Redesigning a minibinder against UPF0235 protein CL472_11955

The target, UPF0235 protein CL472_11955 from an Acidobacteriota bacterium: MRVNVDPRDLEILDGPKGAALSVRVVPRAGRSKLSGIRQGALLVHLAAAPVKGAANQVLTLLLSTVLDVPRTRVRVISGEHARQKRLMIEGLSAAEVARRLVAAL

The starting minibinder, 94 residues long: LRELLRRLREARRRVDEAEDEEDEDRRYDEEADLFEELIERARGSEEDVEAAARVARGDREFYARYLGGLLLYLYLSGDREFYRRVREALRRAA

A model of the two together, with the target as the first chain:
Amino acid sequence: MRVNVDPRDLEILDGPKGAALSVRVVPRAGRSKLSGIRQGALLVHLAAAPVKGAANQVLTLLLSTVLDVPRTRVRVISGEHARQKRLMIEGLSAAEVARRLVAAL
Amino acid sequence: LRELLRRLREARRRVDEAEDEEDEDRRYDEEADLFEELIERARGSEEDVEAAARVARGDREFYARYLGGLLLYLYLSGDREFYRRVREALRRAA
């Protein structure tokens, strides 16, 4: 049985200002990391204080670091209070986002 | 303050014991409400910040989850004054 991370399994959509990415958050992790792809969404474990908004801050910090873009270019555009979220990555194409994310997995 | 910290530790334990994601989310929201109450008390009381820091000295997991995470949250939010107060309290308790 093979376990692979295939960038084609990741739902990333090009838009006029960048790429929109689906993310599934697993809170209360011991450390923050990219953990694979689940049903089209990037699976991410987050270690954040239980404060409203903290998980999103940690998420955007993590992704901006992995994607090598300023943190202000990574924004939660839906699911602000949910485990399933969509993020906008400004200034990168969907293909480039996928390449960088897979490289970090 | 001691009672709130005790309730917070119990709420954390309840999250760890959740049966499914919906239950976990509900319990996590309860934990978050308690921690936000602690934050509001600490904003108004330097003594409470110092007390929480002393608890964190003896409880690495408490520190990592709550005070360490709070420092990161405050830093990223630009809340410089409260960030400094918490950081100094943790430094003094070490």
């Amino acid at each position: 049985m093979r376990v692979n991370v295939d960038p084609r399994d990741l739902e990333i959509l090009d838009g006029p200002k960048g790429a929109a990415l689906s993310v599934r958050v697993v809170p209360r992790a011991g450390r923050s990391k990219l953990s694979g792809i689940r049903q089209g969404a990037l699976l991410v474990h987050l270690a954040a204080a239980p404060v409203k908004g903290a998980a999103n801050q940690v998420l955007t910090l993590l992704l901006s670091t992995v994607l090598d873009v300023p943190r202000t270019r990574v924004r939660v555009i839906s699911g602000e209070h949910a485990r399933q979220k969509r993020l906008m990555i400004e200034g990168l194409s969907a293909a480039e986002v996928a390449r960088r994310l897979v490289a970090a997995l | 303050l001691r009672e709130l910290l005790r309730r917070l530790r119990e709420a954390r334990r309840r999250v760890d014991e959740a049966e499914d994601e919906e239950d976990e989310d509900r319990r996590y929201d309860e934990e978050a409400d308690l921690f936000e109450e602690l934050i509001e008390r600490a904003r108004g009381s330097e003594e409470d910040v110092e007390a929480a820091a002393r608890v964190a000295r003896g409880d690495r997991e408490f520190y990592a989850r709550y005070l360490g995470g709070l420092l990161l949250y405050l830093y990223l939010s630009g809340d410089r004054e409260f960030y400094r107060r918490v950081r100094e309290a943790l430094r003094r308790a070490a």

The site centered on a target loop bearing Pro50, Val51 and Lys52. The target also presented basic side chains at Arg24, Arg28 and Arg83, and a helix bearing Ala54, Gln57 and Leu61. The binder met this surface with its helices 1, 2 and 4. All structures and outcomes described here were computed from models of the interface, not measured.

1. Arg65Asp reversed a charge in binder helix 4 that lay near the like charge of target Arg28. Placed in the starting design, it shifted predicted binding unfavorably, and the variant could not be docked reliably. Relieving the apparent repulsion with an acid was evidently not enough.

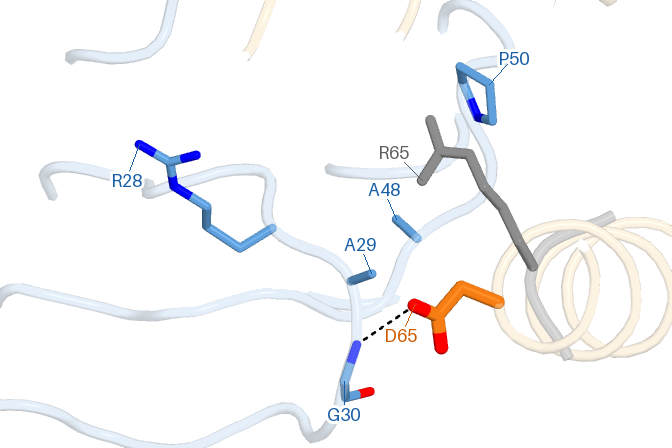
Arg65Asp, with the old side chain in gray, the new in orange, and target residues including Arg28, Ala29 and Gly30 in blue. The close-ups each come from a single predicted structure, whose polar contacts are dashed; the description keeps to bonds found in a majority of the models.

2. Asp25Glu/Glu36Tyr/Tyr73Gln altered the acids paired with target Arg83 and Lys52, along with a ring resting on target Val51, Ala54 and Gln57. With these mutations, the binder was predicted to hold the target far less firmly. No dependable binding mode emerged. Lost charge pairing and aromatic packing were plausible causes, but their effects could not be separated.

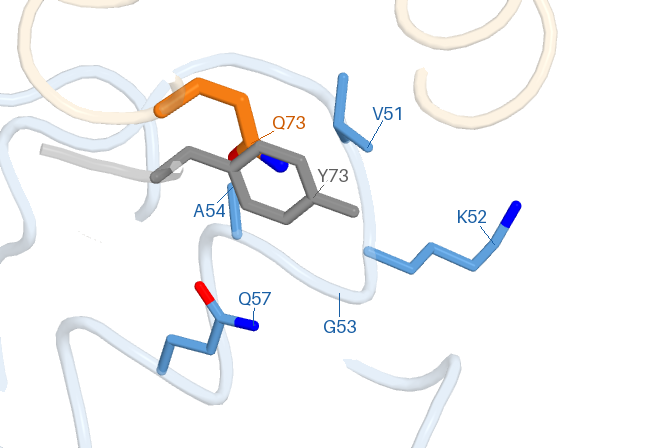
Tyr73Gln beside target Val51, Ala54 and Gln57.

3. Glu21His replaced a helix 2 acid that formed a salt bridge with target Arg24 and leaned on target Arg83. The variant was dropped, with much worse predicted binding. Its placement was uncertain, perhaps because a shorter, mostly neutral histidine could not sustain the salt bridge.

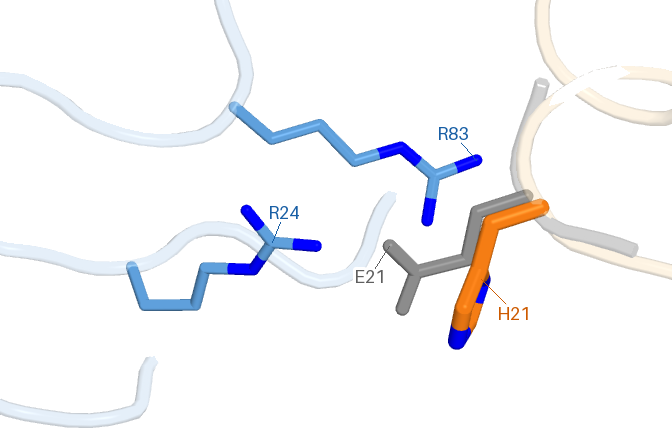
Glu21His, laid onto the earlier design's pose, near target Arg24 and Arg83.

4. Tyr73Trp enlarged the helix 4 ring lying against target Val51, Ala54 and Gln57. Of the two designs, the starting one was by far the better predicted binder. The variant had no convincing fit, suggesting that the site could not accommodate the bulkier indole.

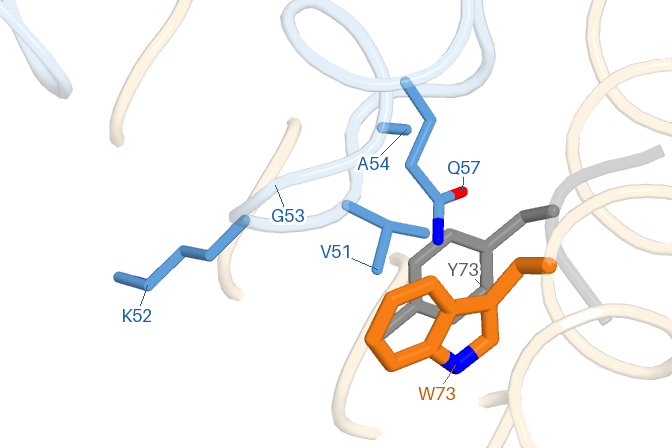
Tyr73Trp, superimposed on the earlier design's pose, near target Val51, Ala54 and Gln57.

5. Ala32Glu put a long acid where a helix 2 methyl group touched target Pro50. The mutation weakened computed binding and left the binder's position in doubt. This close nonpolar contact probably had little tolerance for bulk or charge.

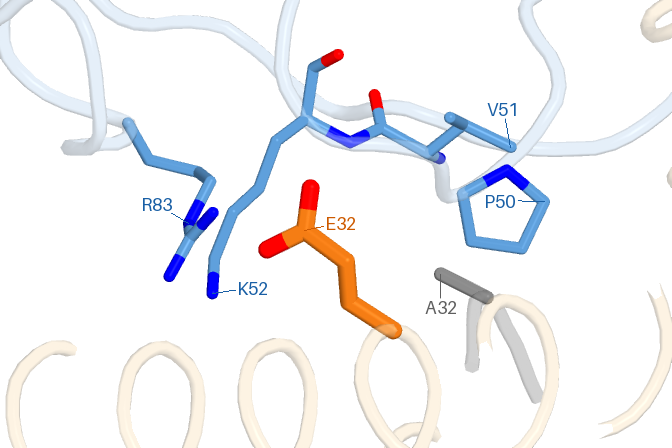
Ala32Glu beside target Pro50, Val51 and Lys52.

6. Gly68Arg added a side chain at a helix 4 position with no consistent target contact. With it, the binder held the target more firmly in the model, and this became the best design so far. The arginine made no lasting contact either. Elsewhere, binder Glu21 gained a salt bridge to target Arg83, while binder Leu76 lost its backbone hydrogen bond to target Arg71. Replacing a flexible glycine may have steadied the helix.

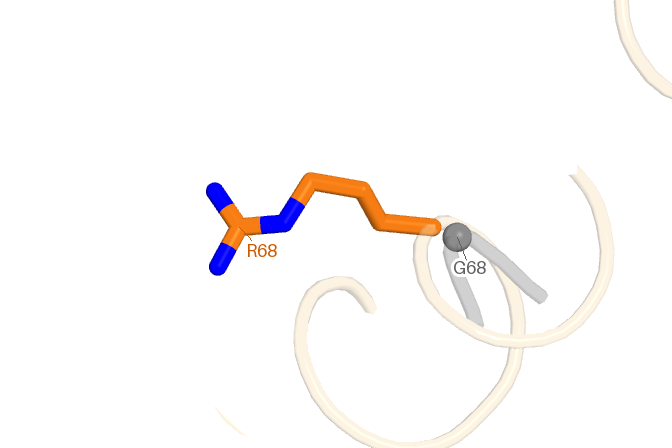
Gly68Arg, with no target residue near enough to be drawn.

7. Arg12Phe/Arg65Phe/Gly69Pro changed a helix 1 residue with no regular partner, the arginine near target Arg28, and a helix 4 glycine that grazed target Ala49. Predicted binding improved, and the variant was kept as the best design so far. Binder Phe12 lay against target Arg28 and made a backbone hydrogen bond to it. Binder Phe65 covered target Arg28, Ala29 and Gly30, and binder Pro69 met target Ala48 and Ala49. Exchanging positive charge for nonpolar packing probably helped, although no single mutation could be credited.

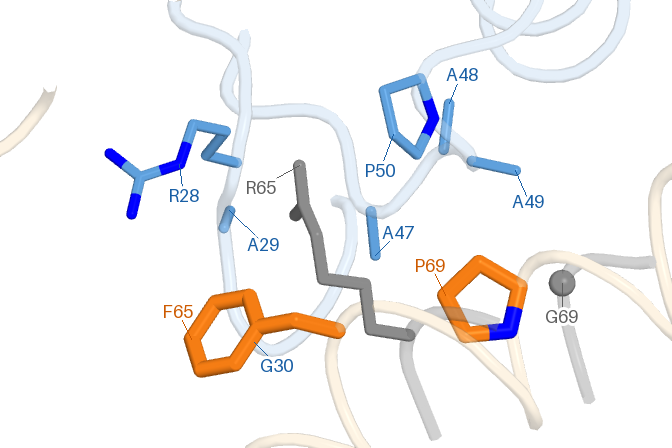
Arg65Phe and Gly69Pro beside target Arg28 to Gly30 and Ala47 to Pro50.

8. Phe35Leu removed a helix 2 ring that packed against target Pro50 and Val51. Of the two, the best design so far was much the stronger predicted binder. Leucine reached the same residues, but binder Ser77 lost its hydrogen bond to target Gln57. The broader ring may have been needed to seat the loop.

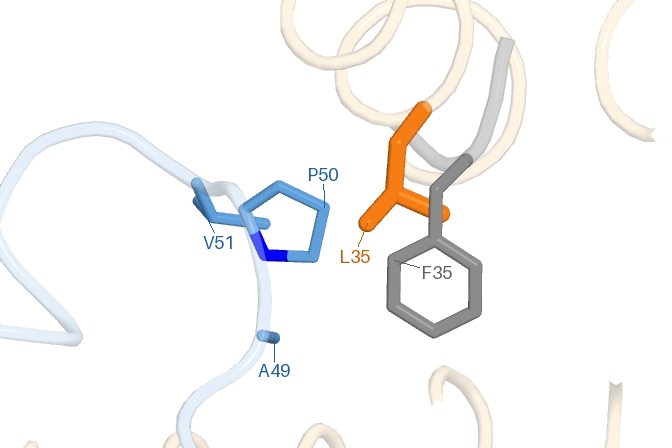
Phe35Leu beside target Ala49, Pro50 and Val51.

9. Asp25Trp replaced a helix 2 acid that touched target Arg83 and paired with its charge. In the best design so far, it shifted modelled binding unfavorably. Tryptophan packed against target Pro27 and Arg83 and hydrogen-bonded to the backbone of target His81, while binder Glu24 ceased packing on that arginine. The new contacts apparently did not repay the lost salt bridge.

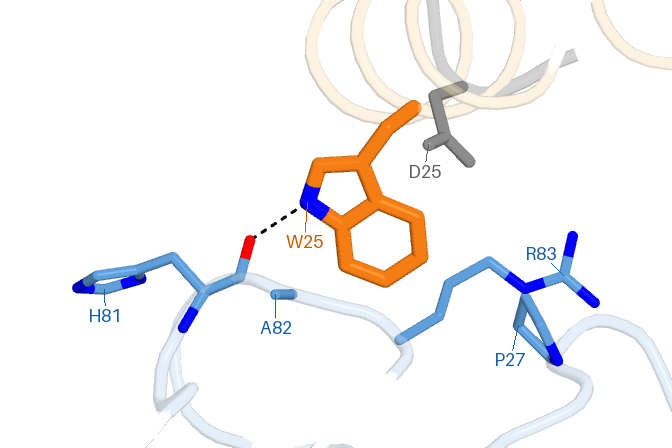
Asp25Trp beside target Pro27, His81 and Arg83.

10. Phe12Leu shrank the helix 1 residue that engaged target Arg28 through packing and a backbone hydrogen bond. With leucine, the binder was expected to hold the target less firmly. The packing remained, but the hydrogen bond disappeared. Among other shifts, binder Glu24 released target Arg83 and binder Asp25 paired with target Arg24. A flat ring probably suited the planar guanidinium group of target Arg28 better.

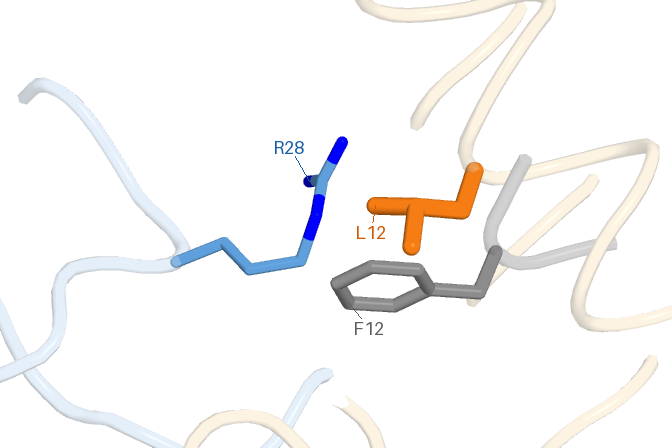
Phe12Leu beside target Arg28.

11. Glu24Phe replaced a helix 2 acid that lay along target Arg83 and formed a salt bridge with it. The variant was predicted to bind better and became the best design so far. The ring contacted target Pro27 and Arg83, and binder Glu21 regained its salt bridge to the latter, although binder Tyr28 withdrew from target Pro27 and Arg28. With neighboring acids supplying the charge, this position seemed better used for packing.

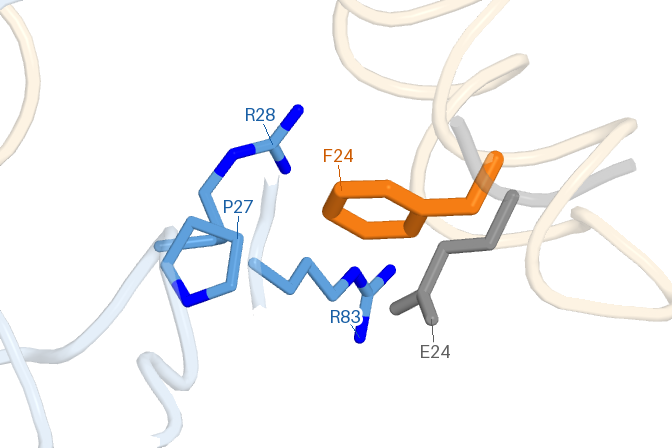
Glu24Phe beside target Pro27, Arg28 and Arg83.

12. Tyr66Arg exchanged a helix 4 ring on target Pro50 for a basic side chain. The better predicted binder, by a wide margin, was the best design so far. Arginine still touched the proline but brought its charge near target Arg28, and repulsion probably outweighed the extra packing by binder Phe65 and Pro69.

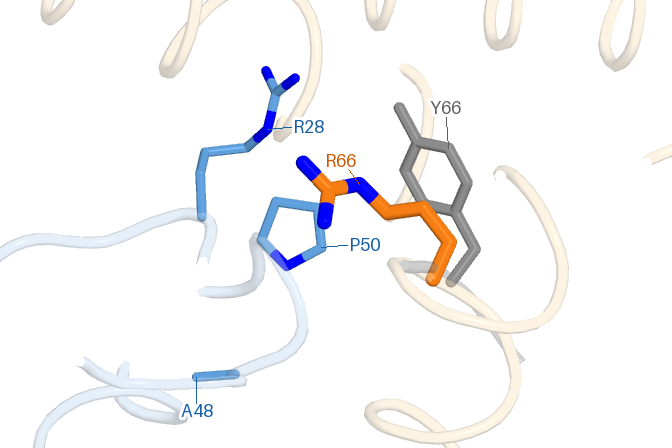
Tyr66Arg beside target Arg28, Ala48 and Pro50.

13. Pro69Leu altered the binder residue resting on target Ala48 and Ala49. Placed in the best design so far, it sharply reduced predicted binding. Leucine also reached target Ala47, but binder Phe65 lost contact with target Arg28. The compact, rigid proline may have positioned its neighbors better, despite its shorter reach.

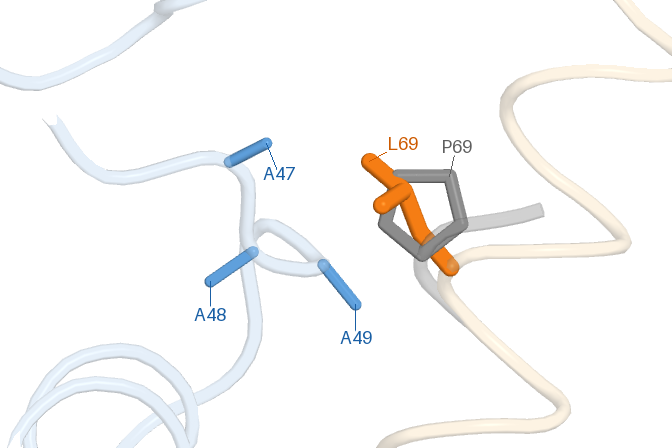
Pro69Leu beside target Ala47, Ala48 and Ala49.

14. Phe12Leu recurred, now in the binder carrying Phe24, where the old ring simply packed against target Arg28. With this mutation, the modelled binder again held the target less firmly. Leucine kept the contact, and binder Tyr28 picked up target Pro27. With no hydrogen bond to lose this time, the result pointed to the ring itself.

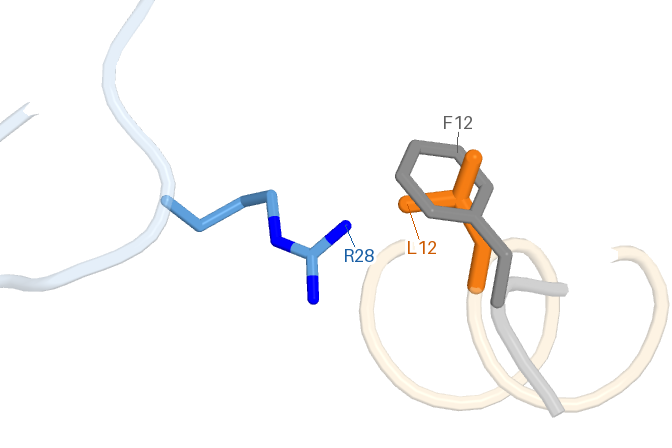
Phe12Leu with target Arg28.

15. Glu31Leu removed a helix 2 acid that touched target Pro50 and by now formed a salt bridge with target Arg28. The variant was discarded, its computed binding far worse. It settled into no reliable orientation, suggesting that nonpolar contact could not replace the charge pair.

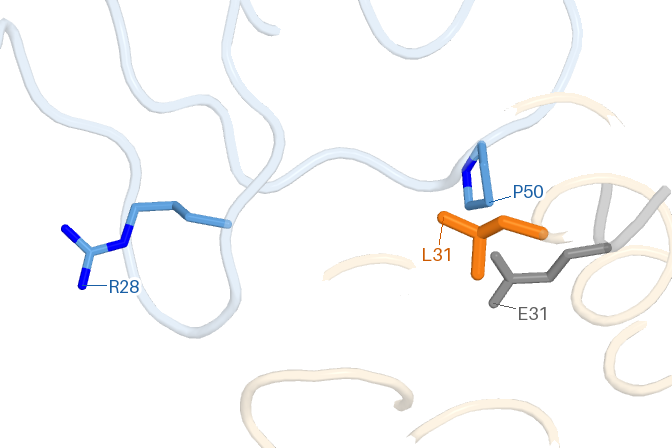
Glu31Leu beside target Arg28 and Pro50.

16. Phe24Asp/Pro69Val/Leu72Val changed the ring on target Pro27 and Arg83, the proline on target Ala48 and Ala49, and a helix 4 leucine that brushed target Val58 and Leu61. Of the two, the best design so far was predicted to bind far better. The variant's complex was too uncertain to interpret. Lost packing was a likely cause, but no mutation could be singled out.

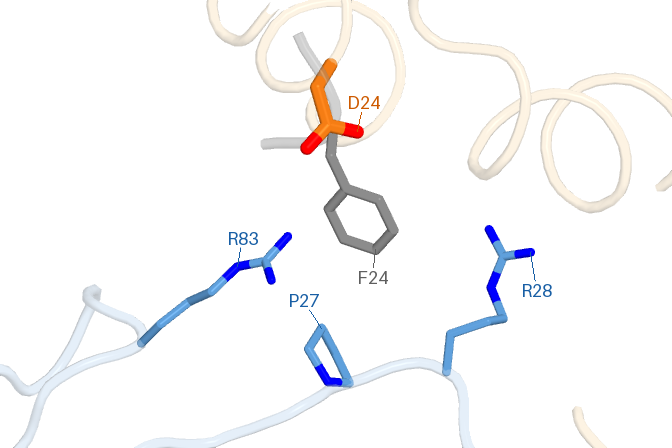
Phe24Asp, laid onto the earlier design's pose, near target Pro27, Arg28 and Arg83.

17. Leu70Tyr enlarged a helix 4 residue that only skimmed target Ala49. It shifted predicted binding unfavorably and was not kept. Tyrosine packed against target Ala49 and Val51, while binder Glu36 lost its contact with that valine. This exchange did not clearly explain the decline.

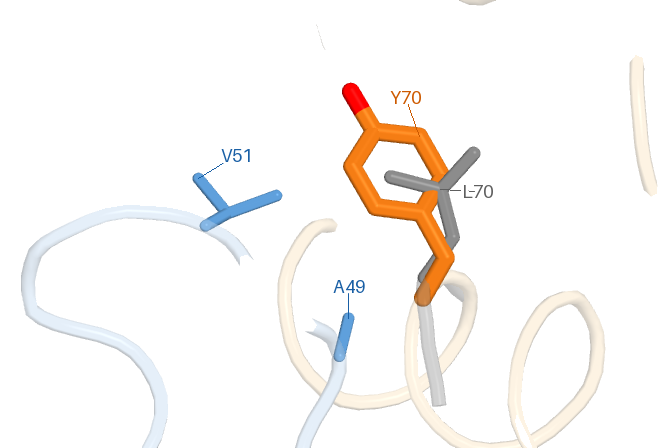
Leu70Tyr beside target Ala49 and Val51.

The best design overall was variant 11, which carried Arg12Phe/Glu24Phe/Arg65Phe/Gly68Arg/Gly69Pro. Its interface was modelled with confidence, and it was predicted to bind far better than the starting design.

Its sequence: LRELLRRLREAFRRVDEAEDEEDFDRRYDEEADLFEELIERARGSEEDVEAAARVARGDREFYAFYLRPLLLYLYLSGDREFYRRVREALRRAA

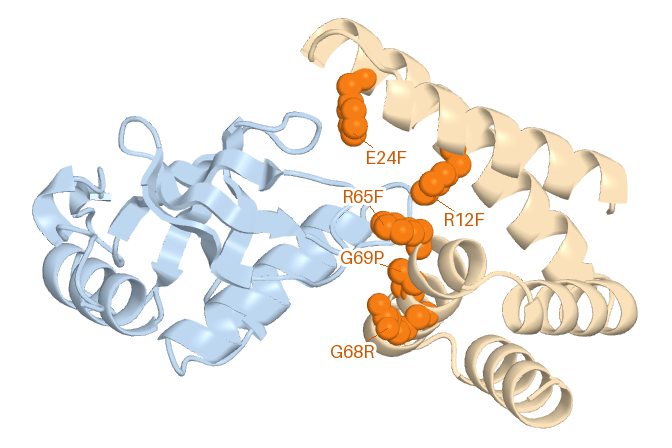
The final complex, with the target in pale blue, the binder in pale orange, and side chains that differ from the start as orange spheres.

The predictions favored a binder that enclosed target Pro50 and Val51 with aromatic side chains (Tyr28, Phe35, Tyr66 and Tyr73) and a small Ala32. Beside them, binder Pro69 fitted target Ala48 and Ala49, and binder Glu36 hydrogen-bonded to the backbone of target Lys52. Binder Leu76 and Ser77 continued the interface onto the target helix at Gln57.

Around the target's arginines, the models favored rings and acids together. Target Arg28 was met by binder Phe12, Val15 and Phe65, with charge supplied by Asp16 and Glu31. Nearby, binder Arg68 ultimately hydrogen-bonded to the backbone of target Gly30. Target Arg83 was met by binder Phe24, Glu21 and Asp25.

In the binder, the predictions argued against removing the acids at 21, 25 or 31, trading the rings at 12 or 35 for leucine, putting aspartate at 65 or arginine at 66, and adding bulk at 32, 70 or 73 or beyond proline at 69.